Interviewer: What is the target?

Designer: It is a bacterial DUF2249 domain-containing protein, possibly just one domain of it. The binder is a helical minibinder of 91 residues.

Interviewer: The target sequence is MTDDVRERLDVRPVAPSQRYDRIIGVYESLETGQAMELVVDHDPTCMYYTLEATRGRDAFAFDYLDRGPRVWRVRVRKLRDVETRDPFGVAD

The starting binder is SSPAEVLIRVQLDKAKEVRRFVKKHVKDKKIIKILNEIIAVLEDKKMKRRKQVRELKRLFKELAEEFEKYDIPELDPFGADIGFIAQAIGN

Predicted structure:
């Protein structure tokens, strides 16, 4: 069965402070319709809410492939190519 | 709920979870103090949003830097979430 994932990113060996840039960098590299698979060591709710706030709910899909407890796998698909938003509305 | 309100709730829940863990297992007074400040900013209903964001950006960055000093695998998920929040606010 064909996996629609363009890129698989396992951040478990990645230093915590570097994970944002790696994850968001891969997500931004996706063309509309492409997906990434994220492998992490905990529930990636921070990524979900960050994408929701900065791109909107309709811009991406977020599907759990494995719900832990030790290994979490999520398929994140870019549905629309939207500009990043400031969710707080305070950027100068 | 607006995107900002959702993110504030996520940050508050995470900060309280991390504070509980640090009080029990790490017992670092500086980290606990930063977490208390973060929680106070997030719960302050009177603070203007621009000031709130500025304070949170500073405090989450400081917290992430303090967490970098520890090499305890059990802290990695917390450090990752804290760093993620700090970068998201900063951008």
């Amino acid at each position: 069965m064909t996996d629609d994932v363009r890129e698989r990113l396992d951040v478990r060996p990645v230093a915590p402070s570097q994970r944002y840039d790696r994850i968001i960098g891969v997500y931004e590299s996706l063309e509309t319709g492409q997906a990434m698979e994220l492998v992490v060591d905990h529930d990636p709710t921070c990524m979900y809410y960050t994408l929701e706030a900065t791109r909107g709910r309709d811009a991406f899909a977020f599907d759990y492939l494995d719900r832990g407890p030790r290994v979490w796998r999520v398929r994140v698909r870019k549905l629309r190519d939207v500009e990043t938003r400031d969710p707080f509305g305070v950027a100068d | 709920s607006s995107p900002a309100e959702v993110l504030i709730r996520v940050q508050l829940d995470k900060a309280k979870e991390v504070r509980r863990f640090v009080k029990k297992h790490v017992k670092d007074k500086k980290i606990i103090k930063i977490l208390n400040e973060i929680i106070a900013v997030l719960e302050d209903k009177k603070m203007k949003r621009r000031k709130q964001v500025r304070e949170l950006k500073r405090l989450f960055k400081e917290l992430a830097e303090e967490f970098e000093k520890y090499d305890i695998p059990e802290l990695d998920p917390f450090g990752a979430d804290i760093g993620f929040i700090a970068q998201a606010i900063g951008n």

Where do they meet?

Designer: The target offers a helical face that includes Y20, I23, I24, C46, M47, Y49, T50 and A53, along with H42 in a loop and a tail carrying P87, F88 and V90. The binder's helix 4 lies against the helical face, helix 1 reaches Y49, A53 and the tail, and helix 3 also meets the tail. All structures here are computed, and the effect of each mutation is inferred from those predictions rather than measured.

Interviewer: What does L7R do in the binder's helix 1?

Designer: Predicted affinity falls sharply. Binder L7 sits among the target's Y49, A53, P87 and F88, and with arginine the binder can no longer be placed reliably. A charged side chain is probably a poor fit for such nonpolar surroundings.

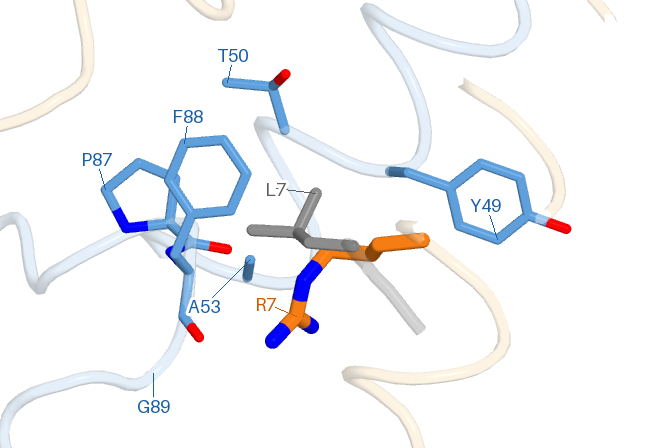
L7R near target Y49, A53, P87 and F88, with the old side chain gray, the new one orange and target residues blue. Each close-up shows one of several predicted models, with close polar atoms joined by dashes; the description keeps to bonds found in a majority of the models.

Interviewer: And A80Q, in helix 4?

Designer: That design ranks lower than the start. Alanine rests against target P16 and R19, and glutamine keeps both contacts while adding a hydrogen bond to R19. Elsewhere, binder E68 loses its hydrogen bond to target S17, and binder Q87 gains one to that residue's backbone. The bond to R19 may not repay the cost of accommodating a longer side chain.

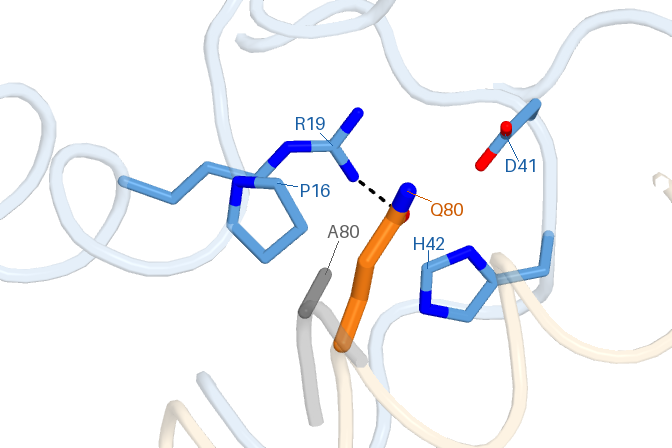
A80Q with target P16, R19, D41 and H42.

Interviewer: How does D76E fare, also in helix 4?

Designer: Predicted affinity is essentially unchanged. The aspartate only grazes target P16, R19 and D41, and glutamate makes no lasting contact. The same exchange at target S17 occurs, and binder Q87 lets go of target D21, so these polar links seem able to shift at little cost. The start remains the best design so far.

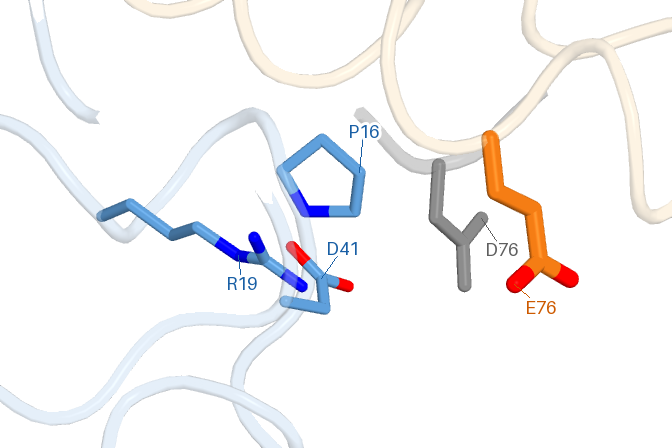
D76E with target P16, R19 and D41.

Interviewer: What about reversing a charge in that helix with D81R?

Designer: The modelled interface deteriorates. Binder D81 hydrogen-bonds to target H42 and lies against both H42 and C46. Arginine still touches the histidine but gives up the bond and the cysteine contact, which suggests that the short carboxylate suits this spot better.

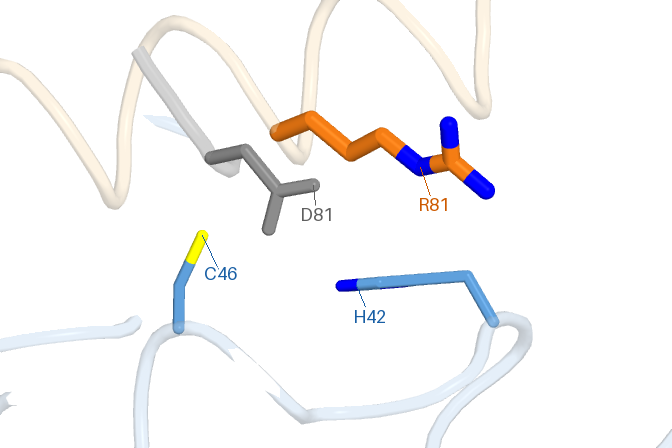
D81R with target H42 and C46.

Interviewer: What happens with A4H, in helix 1?

Designer: It is predicted to be harmful. Both alanine and histidine touch target F88, but binder V53 loses contact with target V90, and binder F84 with target C46. The larger ring may nudge the binder out of position.

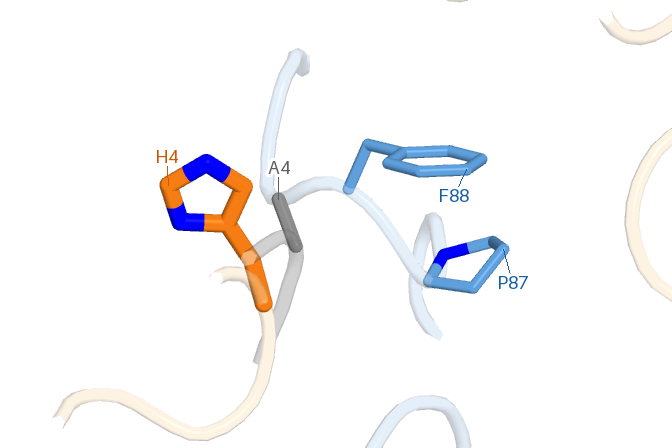
A4H with target P87 and F88.

Interviewer: And an acidic residue at position 7, L7D?

Designer: It ranks far below the start. In place of leucine's contacts with target Y49, A53, P87 and F88, there is no dependable binding arrangement at all. Both charges now give this result, pointing to a need for a hydrophobic side chain.

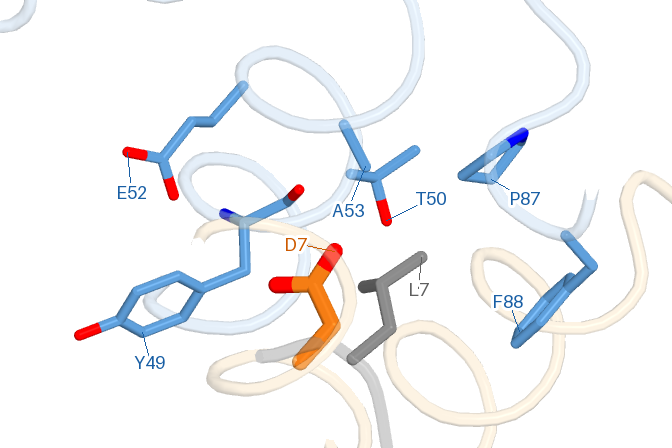
L7D, laid onto the earlier design's pose, with target Y49, A53, P87 and F88.

Interviewer: What does F84K do in helix 4?

Designer: Predicted affinity drops steeply. Binder F84 nestles among target Y20, I23, I24, C46, M47 and T50, a largely hydrophobic pocket. With lysine, the complex becomes uncertain. Presumably a slender, charged chain cannot replace the broad ring that fills this space.

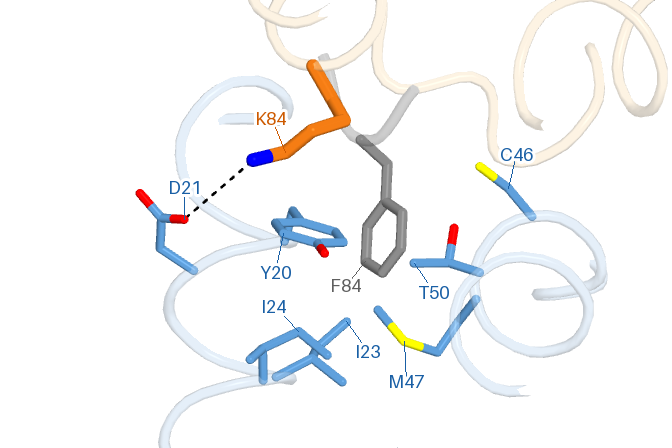
F84K with target Y20, I23, I24, C46, M47 and T50.

Interviewer: How about leucine at position 80, A80L?

Designer: The modelled interface deteriorates badly. Alanine fits beside target P16 and R19, whereas the leucine design finds no convincing placement. Since a polar and a nonpolar replacement both cost something, limited room is the likeliest explanation.

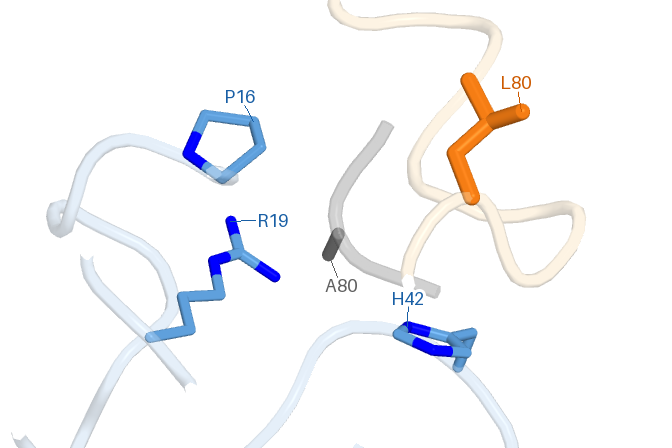
A80L, laid onto the earlier design's pose, with target P16, R19 and H42.

Interviewer: And leucine one position along, D81L?

Designer: Predicted affinity is lower than for the start. Leucine keeps the aspartate's contacts with target H42 and C46 but cannot hydrogen-bond to the histidine. Binder E68 also parts from target S17, and binder A80 from target P16. Covering the same surface is apparently not enough.

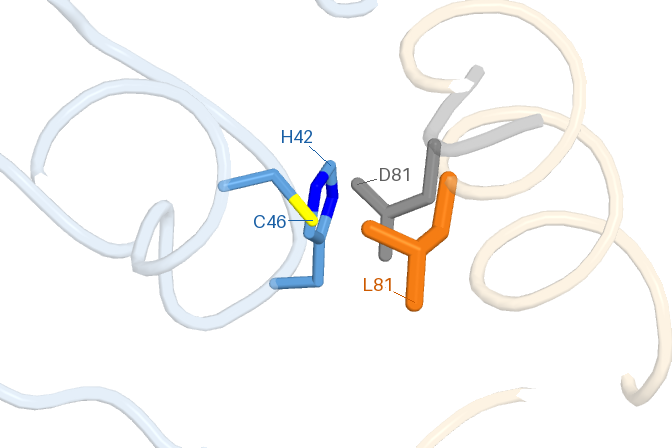
D81L with target H42 and C46.

Interviewer: What about D81K?

Designer: This mutation is predicted to be very harmful. The aspartate's hold on target H42 and C46 gives way to a complex with no well-defined arrangement. Like arginine and leucine, lysine lacks a side-chain hydrogen-bond acceptor, which may be what H42 needs. The contacts don't explain why lysine costs more than arginine.

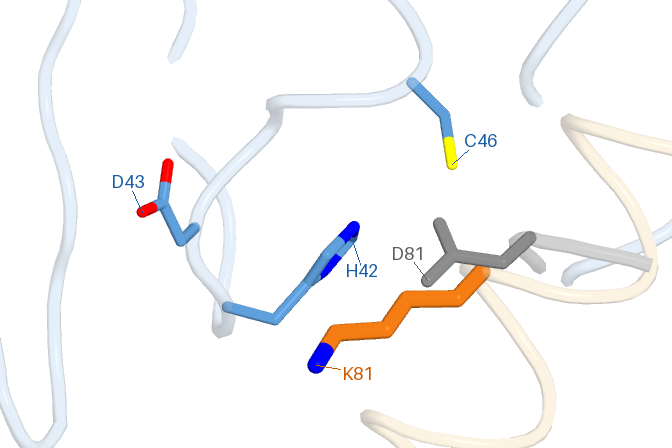
D81K with target H42, D43 and C46.

Interviewer: What does I89T do, in the loop after helix 4?

Designer: It ranks about level with the start. The isoleucine has no consistent contact here, while threonine reaches target F88. Meanwhile binder L7 loses target Y49, and binder Q87 its bond to target D21. Gains and losses may cancel, and the mutation is not kept.

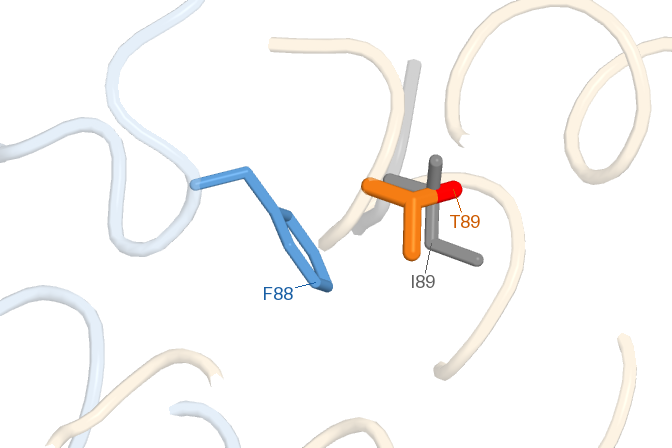
I89T with target F88.

Interviewer: And A88F, at the end of the binder's helix 4?

Designer: It is predicted to be harmless, though no help. Alanine touches target Y20, and the new ring meets target T50 instead. Binder D81 sits less closely against target H42, binder I85 loses target C46, and binder Q87 loses its bond to target D21. The bulk seems to rearrange contacts without a net gain, so alanine stays.

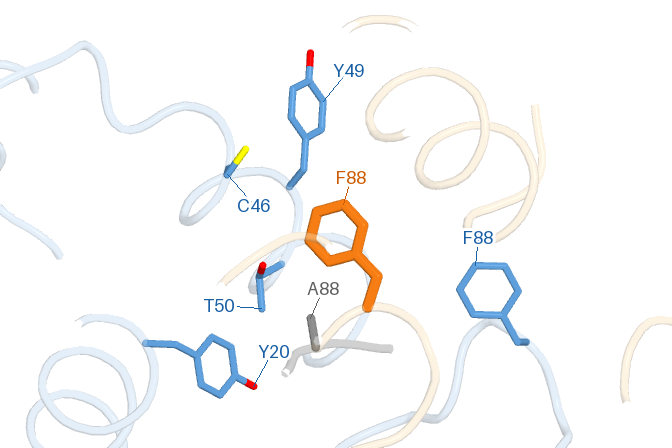
Binder mutation A88F with target Y20, C46, Y49 and T50.

Interviewer: How does L7A compare with the start?

Designer: Predicted affinity falls, though less than with either charged residue. Alanine keeps none of leucine's four partners. Binder P3 also loses target A53, binder V6 loses target Y49, and binder R50 no longer lies against target V90. Position 7 seems to need size as well as nonpolar character.

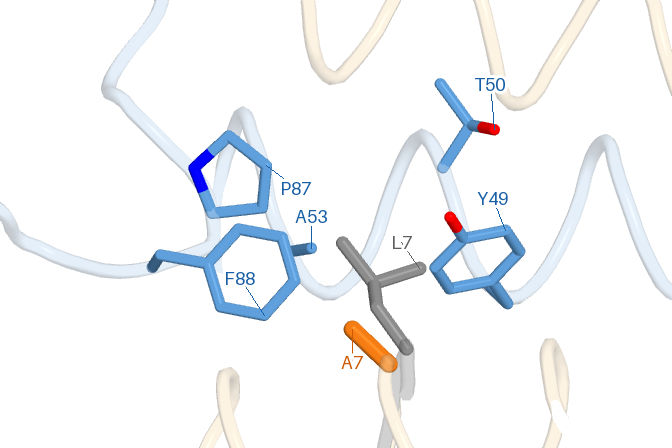
L7A with target Y49, A53, P87 and F88.

Interviewer: What happens with P77A, in helix 4?

Designer: The modelled interface improves greatly, making this the best design so far. Alanine touches target H42 just as proline does. Elsewhere, binder Q52 and I89 now reach target F88, binder Q87 trades target D21 for the backbone of S17, and binder E68 releases S17. Proline has a constrained backbone and no amide hydrogen, so replacing it may let the helix settle more favorably.

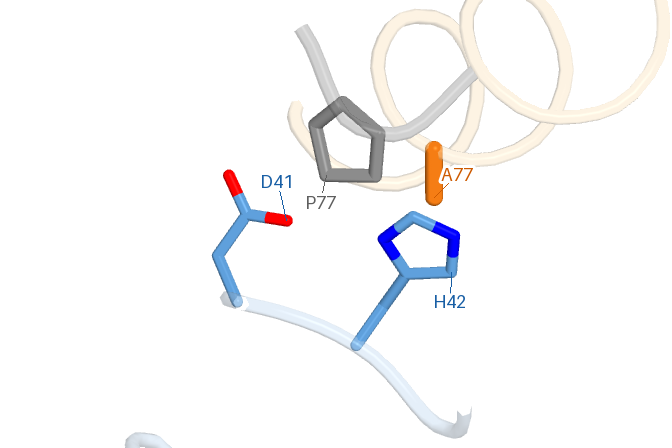
P77A with target D41 and H42.

Interviewer: With P77A carried forward, what does I89L do?

Designer: It ranks lower than P77A alone. Either side chain touches target F88, but with leucine, binder Q52 loses that ring and binder G90 loses a backbone hydrogen bond to target D86. The different branching may shift the binder's end against the target's tail. Isoleucine stays.

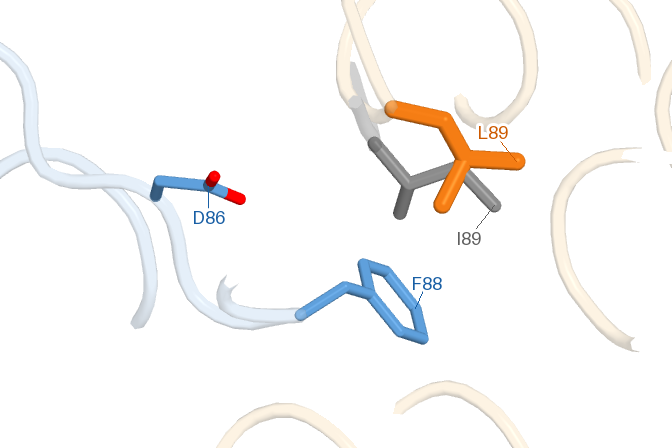
I89L with target D86 and F88.

Interviewer: And adding A86L, in helix 4, to the P77A design?

Designer: Predicted affinity rises substantially, and this becomes the best design so far. Neither alanine nor leucine makes lasting contact with the target, and the only contact change is that binder Q52 leaves target F88. The contacts therefore don't explain the gain. Leucine might steady helix 4 within the binder, but that is conjecture.

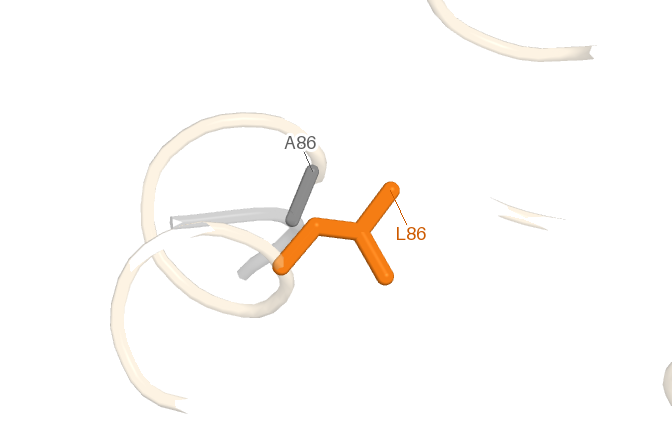
A86L, with no target residue close enough to be drawn.

Interviewer: What does I8G, in helix 1, do to P77A/A86L?

Designer: Predicted affinity is much lower. Binder I8 leans on target F88, and glycine has no side chain to do so. The backbone bond from binder G90 to target D86 disappears too. Glycine also tends to destabilize helices, so both lost packing and a looser helix could contribute.

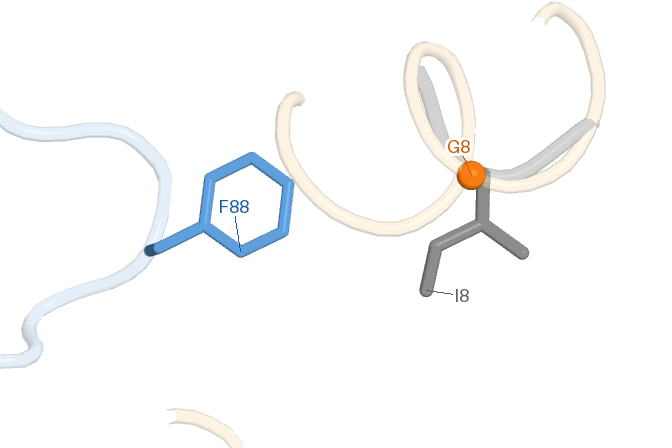
I8G with target F88.

Interviewer: Which design comes out best overall?

Designer: P77A/A86L, which ranks far above the start and has a confidently predicted interface. Its sequence is SSPAEVLIRVQLDKAKEVRRFVKKHVKDKKIIKILNEIIAVLEDKKMKRRKQVRELKRLFKELAEEFEKYDIPELDAFGADIGFILQAIGN

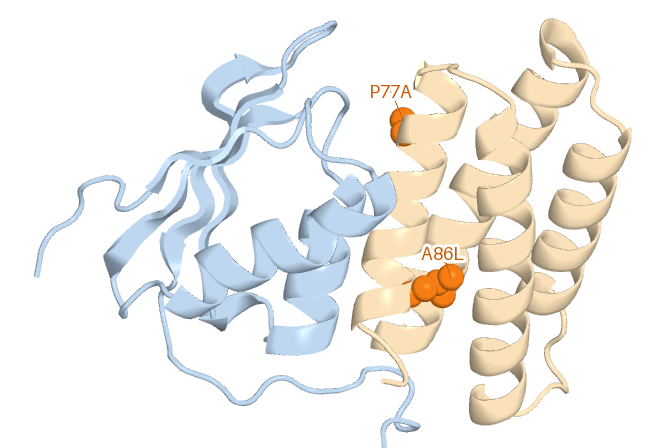
The whole final complex, with the target pale blue, the binder pale orange and the side chains that differ from the start as orange spheres.

Interviewer: So what does this target want from a binder?

Designer: The predictions favor two hydrophobic anchors. One is binder F84, an aromatic ring among target Y20, I23, I24, M47 and T50. The other is binder L7, a sizeable nonpolar chain between target Y49, A53, P87 and F88, with binder I8 also covering F88. Helix 3 holds the tail as well, through V53 and a salt bridge from R50 to target D92, though no mutation tests those.

Around the anchors, the predictions favor aspartate at binder position 81 to hydrogen-bond with target H42, small alanines at 4 and 80, and isoleucine over leucine at 89. They also prefer alanine to proline at 77 and leucine to alanine at 86, probably through indirect effects. They disfavor charge at 7, lysine at 84, trimming 7 or 8, enlarging 4 or 80, and basic or nonpolar replacements at 81.